# A nanobody against a DUF952 protein from Haloarchaeobius

A surface that mixes carboxylates with histidines and small nonpolar patches poses a chemical problem: a binder must cover the nonpolar parts without stranding polar groups that water would otherwise satisfy. A nanobody faced such a site on a DUF952 domain-containing protein from Haloarchaeobius. All structures and binding outcomes here are model predictions, and experiments might disagree.

Target sequence: MGLILHIVPESDWDDDADEYRPPSLDEEGFIHCSKPEQVEDVANHPANDFPDDSLLVCIDESKVDADIEYEDGFPHIYGPLNTDAVASVVEFPITDEGEFGLPISVAMVEADVIKNSGT

Starting nanobody: QVQLQESGGGLVQAGGSLRLSCAASGNILSINGNGWYRQAPGKERELVAGITSSGRTNYADSVKGRFTISRDNAKNTVYLQMNSLKPEDTAVYYCAVFKKIGGGPYDYYGYWGQGTQVTVSS

A model of the two together, with the target as the first chain:
């Protein structure tokens, strides 16, 4: 059990909500997530056109109420995300050339999540 | 279906330049991105350069500053300008076109060209 990440446009994230329900939950039945080692390749893939103001929602997997299933190594949350499972929300840094980079703050959040989940 | 026609490969001396072209035809509406990949003998295929529908680019670290991906939407053609070529750039280069098949970040399908050989001699 560890940290999983969700990429979201800033305008689609509500800090005050008790749960998060992106369109994919209704359209596909789950929320798309990535492990920290996957997220740069996902964000930078030529098929994907994430906005420059995208956020990383850092989720403590052990605190998610809905079922999580991995498909091809990618975590899927099969239900709304209870926001008390969110450890942090950080900006997803982007270079002037348009490349996303995983911020060092995510490594710090990951260490805290692992420590608190029964290290 | 999407059909891809690659051109521009060949033999070049180290330090030289080549320009690869990839013309797309067929069902080309709703293309969500383009890429150039390469595969050297005994290695896995790797992304060299990608360009999104909005024009955002991404490059492998090994080619940054030397290679440039560009797209001419009027011609449905994507290019890879390869400058300051090194022997380690020797590979078969593949053009790829991506279409989204769902809302998720890995819900896409790739169409691939046949490949064009680039050989950089020392």
């Amino acid at each position: 059990m560890g940290l999983i990440l969700h990429i979201v446009p800033e305008s689609d994230w509500d800090d005050d909500a008790d749960e998060y329900r992106p369109p994919s939950l209704d359209e596909e039945g789950f929320i798309h997530c990535s492990k920290p080692e996957q997220v740069e390749d996902v964000a930078n893939h030529p098929a994907n056109d994430f906005p420059d103001d995208s956020l990383l929602v850092c989720i403590d997997e052990s605190k998610v109420d809905a079922d999580i299933e991995y498909e091809d190594g990618f975590p899927h949350i099969y239900g709304p995300l209870n926001t008390d499972a969110v450890a942090s929300v950080v900006e997803f840094p982007i270079t002037d050339e348009g490349e996303f980079g995983l911020p060092i703050s995510v490594a710090m959040v990951e260490a805290d999540v692992i420590k608190n989940s029964g290290t | 279906q999407v059909q891809l026609q690659e051109s521009g490969g060949g033999l070049v001396q180290a330090g030289g330049s080549l320009r690869l072209s990839c013309a797309a035809s067929g069902n080309i509406l709703s293309i969500n991105g383009n890429g150039w990949y390469r595969q050297a003998p005994g290695k896995e295929r790797e992304l060299v350069a990608g360009i999104t529908s909005s024009g955002r680019t991404n490059y492998a670290d090994s080619v940054k500053g030397r290679f440039t991906i560009s797209r001419d939407n009027a011609k449905n053609t994507v290019y890879l300008q390869m400058n300051s070529l090194k022997p380690e750039d020797t590979a078969v280069y593949y053009c790829a076109v991506f279409k989204k098949i769902g809302g998720g970040p890995y819900d896409y399908y790739g169409y691939w060209g046949q490949g064009t050989q680039v050989t950089v001699s020392s």

Residues were numbered sequentially along each chain, without an antibody numbering scheme. Each step made substitutions in the working design, the best nanobody so far, and was compared with it.

## CDR3 and the target surface beneath it

The first step, G103P in CDR3, ranked far higher and became the working design. Glycine had only grazed target E28, whereas the proline ring rested against target S24, E27 and E28. Binder R56 lost a hydrogen bond to the backbone of target G98, but the added packing, perhaps with a stiffer loop, apparently outweighed that.

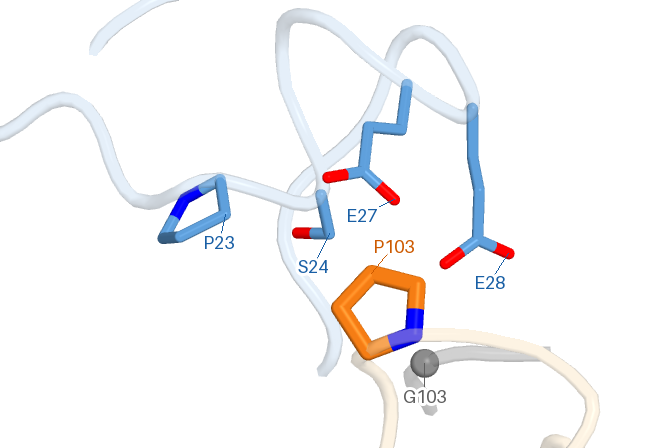
G103P beside target P23, S24, E27 and E28, with the old side chain gray, the new one orange and target residues blue. Each close-up shows one of several predicted models, with close polar atoms joined by dashes; only those that persist from model to model count as bonds in the text.

P103H ranked lower, so proline stayed. Histidine hydrogen-bonded to target E27 but gave up the broader packing, suggesting that fit mattered more here than a polar contact.

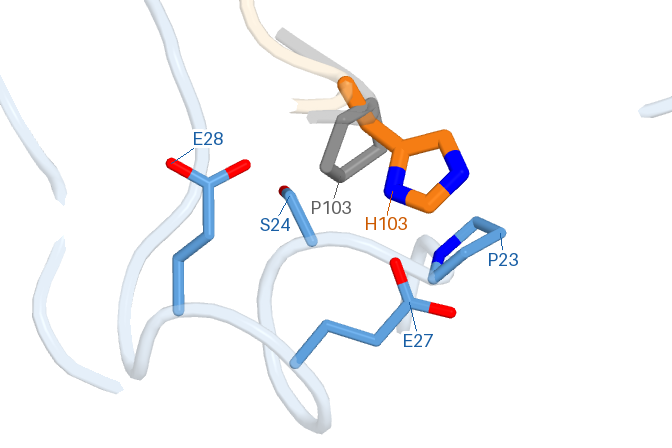
P103H beside target P23, S24, E27 and E28.

S54Y+P103Y+Y106V ranked far lower and left no reliable binding geometry. Binder S54 had hydrogen-bonded to target D49, while binder Y106 had lain against target H32, F74 and H76 and bonded to H76 and the C33 backbone. With the proline also gone, no single cause could be assigned.

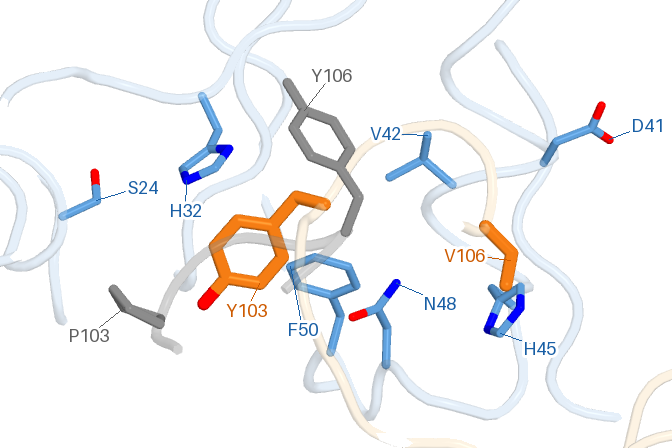
P103Y+Y106V overlaid on the earlier pose, with target S24, H32, V42, H45 and F50.

F98W+Y106G also ranked far lower, and its placement was uncertain. Binder F98 had covered target H45, P46 and A47. Tryptophan may have been too bulky there, or glycine may have left the neighbouring site empty and the loop slack.

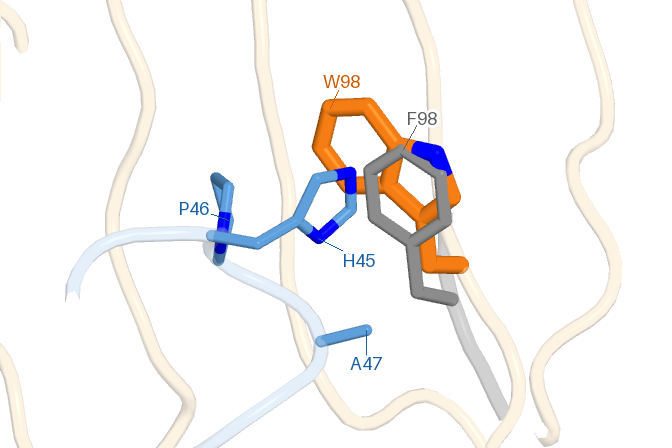
F98W with target H45, P46 and A47.

## CDR2, the acidic patch and the histidine site

N34E+T52N ranked higher, and both substitutions were carried forward. CDR1 position 34 still only brushed target P46. In CDR2, N52 kept threonine's packing on P46 and hydrogen bond to target D49, and its longer amide also reached the target N48 backbone. Binder R56 gained packing on target F100, while binder S54 lost its backbone bond to D49. The new amide bond was a plausible cause, though it was not tested alone.

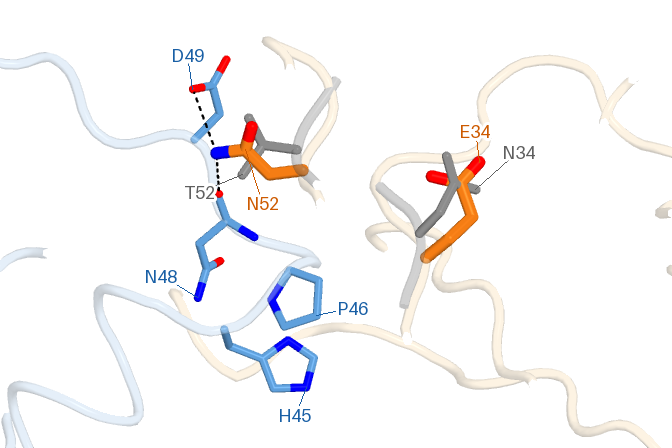
T52N+N34E near target H45, P46, N48 and D49.

P103G+Y106E ranked far lower. The nanobody shifted, glycine lost the proline's packing, and glutamate retained only target F74 among the tyrosine's partners. Binder R56 also parted from target D52 and the F50 backbone, so the disturbance extended into CDR2.

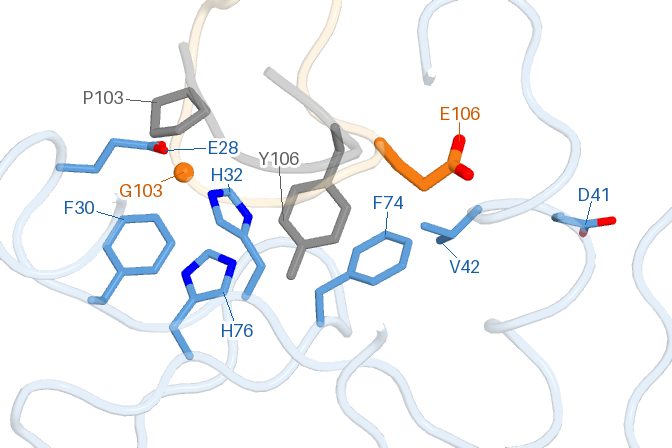
Y106E+P103G with target E28, H32, V42, F74 and H76.

T57S left the ranking essentially unchanged and was not kept. Both side chains lay at the fringe of target G98 and E99, where a methyl group probably had little to do.

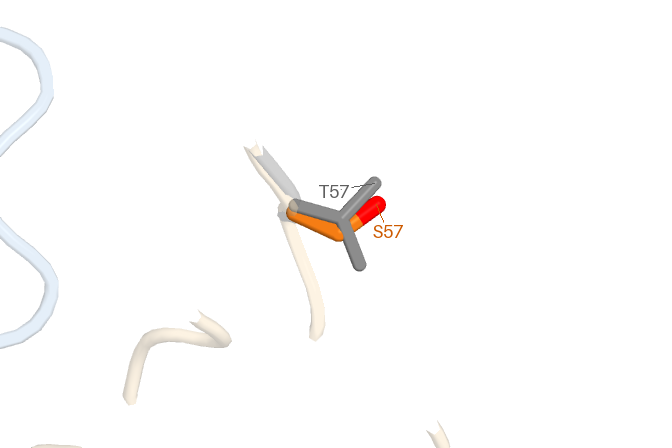
T57S, with no target residue near enough to draw.

R56D+P105E ranked far lower, with no dependable pose. Binder R56 had formed a salt bridge with target D52, and binder P105 had nestled against target H32, V42 and F50. The pair probably put one carboxylate beside a like charge and another against nonpolar surface.

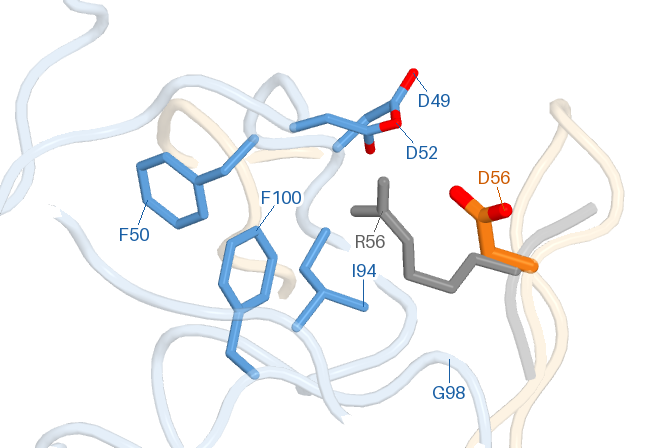
R56D overlaid on the earlier pose, with target D49, F50, D52 and F100.

G50I+S54T+Y106R likewise ranked far lower and could not be placed with confidence. Isoleucine added bulk near target P46, threonine altered a hydrogen-bond partner of target D49, and arginine replaced the ring beside target H32 and H76. Any of these could have spoiled the fit.

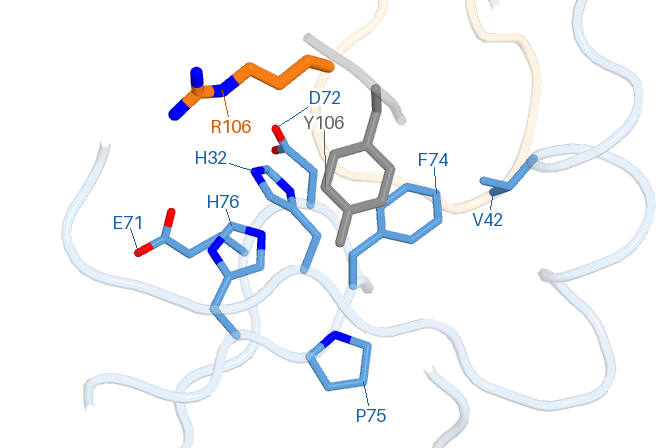
Y106R overlaid on the earlier pose, with target H32, V42, F74 and H76.

S53R+Y106E+G110A ranked higher and became the working design. Binder E106 hydrogen-bonded to target H32 and H76 and packed against H32 and F74; a carboxylate is a natural acceptor for histidine's ring NH. Binder R53 gave up serine's bond to target D49, though its charge may have suited the acidic surroundings, and binder A110 made no lasting contact. Y106E had also appeared in a much poorer variant lacking P103, so its bonds may have depended on the proline holding the loop. Its own contribution was never isolated.

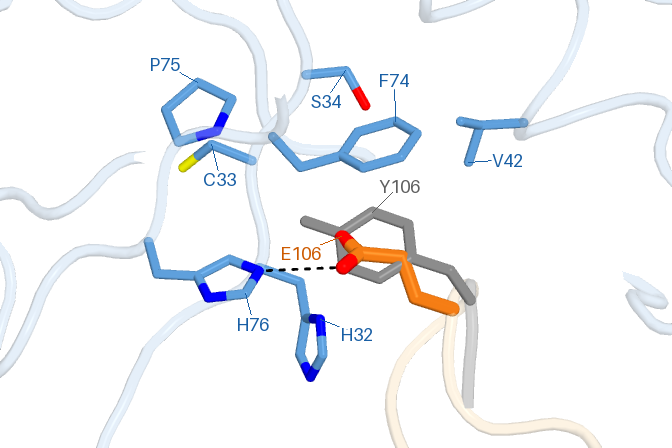
Y106E with target H32, C33, V42, F74 and H76.

## Around the target's H45–D49 loop

With N52D+F98Y the design ranked far lower. The nanobody moved, and neither new residue kept a stable contact. Aspartate would have lost the amide's donor group and faced the like charge of target D49, while tyrosine's hydroxyl may not have fitted against target H45, P46 and A47.

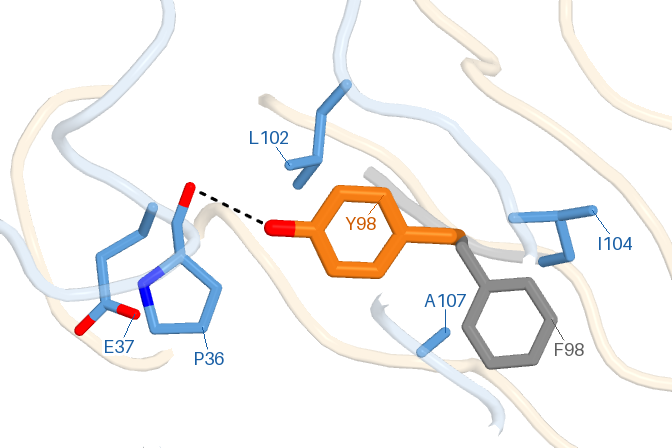
F98Y with the old binder overlaid on the new pose, near target P36, E37, L102, I104 and A107.

G50N+N58S ranked far lower too. Binder N50 gained packing on target P46, but the shorter S58 kept target E99 and lost N44. In CDR3, P103 left target S24 and E27, and D107 lost a hydrogen bond to target H32. A local gain thus seemed to come at the expense of the overall seating.

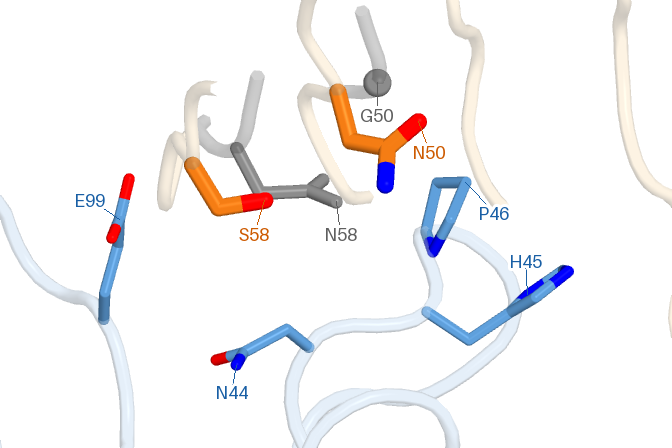
N58S+G50N with target N44, H45, P46 and E99.

N32L+N52R+Y108H ranked far lower. Binder L32 packed on target A47, and binder R52 bonded to the backbone of target N44, H45 and N48. However, R52 lost asparagine's bond to target D49, and binder H108 lost tyrosine's bond to target H45. Binder R56 switched its salt bridge from target D52 to D49, while binder N58 and Y59 let go of target E99. The new bonds apparently could not repay these losses.

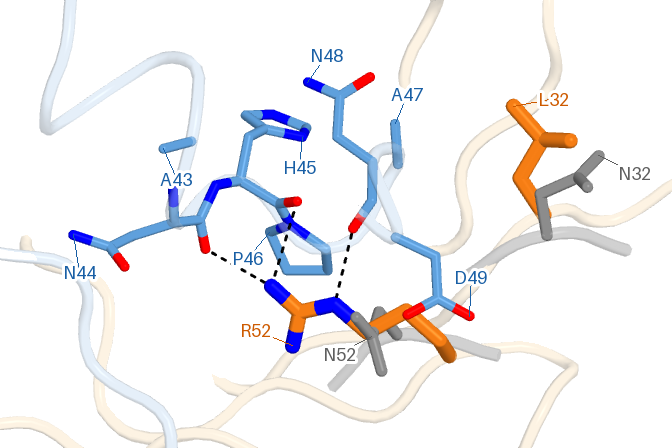
N52R+N32L with target N44, H45, P46, A47, N48 and D49.

N32Q+I51L+R56I ranked far lower, and the nanobody was displaced. None of the new residues held the target, and binder N52 lost its bond to target D49. Positions 32 and 51 had been peripheral, making arginine's removal the likeliest cause: isoleucine could neither pair with target D52 nor bond to the F50 backbone through its side chain.

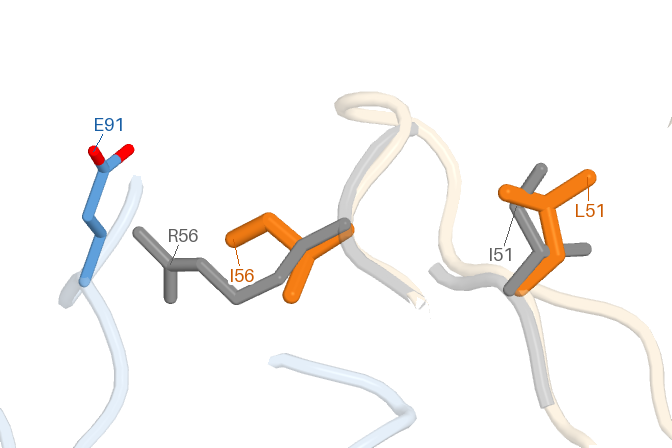
R56I+I51L with the old binder overlaid on the new pose, near target E91.

## CDR3's neighbouring contacts

D107Q ranked about level and was set aside. Glutamine replaced a like-charge approach to target E28 with a hydrogen bond and still bonded to target H32. Binder P103 meanwhile lost contact with target E27, which may have offset the benefit.

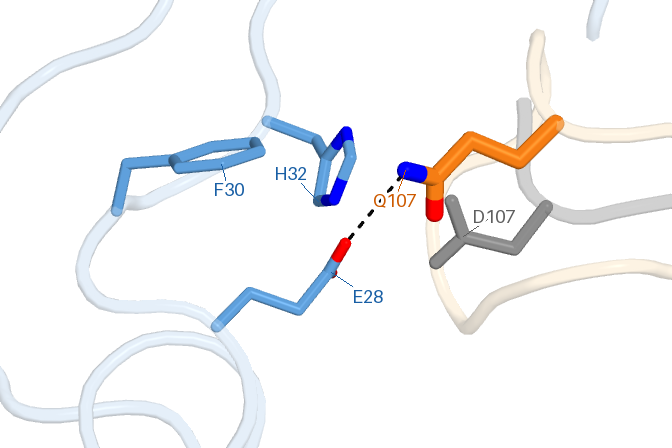
D107Q with target E28, F30 and H32.

K100L+P103G+Y108F ranked far lower and yielded no trustworthy pose. It removed the groups through which binder K100 and Y108 could hydrogen-bond to target N48 and H45, along with the proline's packing. These effects could not be separated.

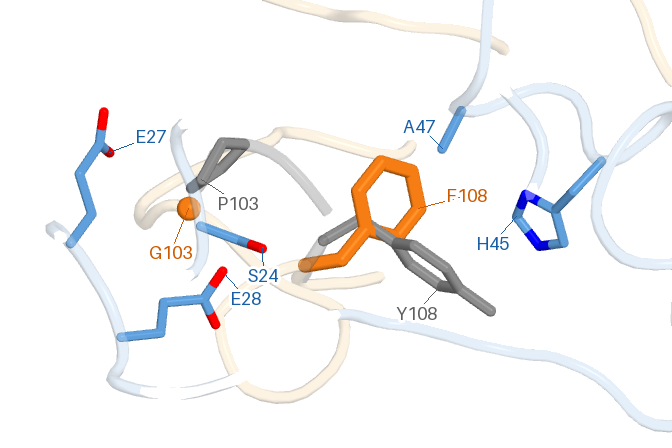
P103G+Y108F overlaid on the earlier pose, with target S24, E27, E28, H45 and A47.

G33Y+P105L ranked far lower, again without a settled placement. Tyrosine may have crowded CDR1 near target P46. Leucine preserved nonpolar character against target V42 and F50, but lacked proline's compact shape and backbone restraint.

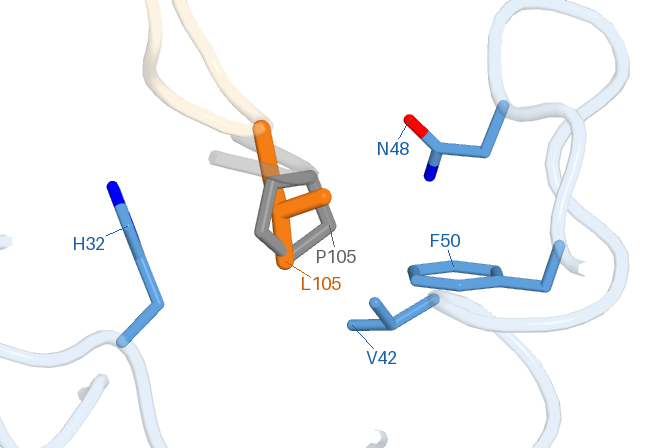
P105L with target H32, V42, N48 and F50.

## The whole interface

The best design carried N34E+T52N+S53R+G103P+Y106E+G110A. It ranked far higher than the starting nanobody, with a confidently predicted interface.

Final nanobody: QVQLQESGGGLVQAGGSLRLSCAASGNILSINGEGWYRQAPGKERELVAGINRSGRTNYADSVKGRFTISRDNAKNTVYLQMNSLKPEDTAVYYCAVFKKIGPGPEDYYAYWGQGTQVTVSS

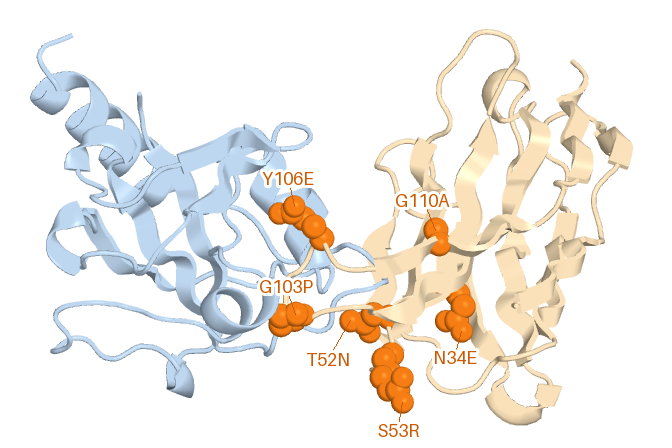
The final complex, with the target pale blue, the binder pale orange and side chains that differ from the start as orange spheres.

In CDR3, the predictions favored proline at binder position 103 against target S24, E27 and E28, the only gain traced to a single substitution. The other preferences rested on contacts and combined changes. The best design kept compact P105 against target V42 and F50, and the rings of F98 and Y108 over target H45 and A47, with K100 bonding to target N48. Binder position 106 accommodated tyrosine or, with P103 present, glutamate beside target H32 and H76.

Along the acidic patch, the predictions favored hydrogen-bond donors and positive charge: binder N52 and S54 for target D49, R56 for target D52, and framework K64 for target E97 and E99, which binder N58 and Y59 also flanked at E99. Binder positions 57 and 107 tolerated modest changes. The predictions argued against variants that put acids at binder positions 52, 56 or 105, enlarged glycines 33 or 50 or the ring at 98, or gave up either proline.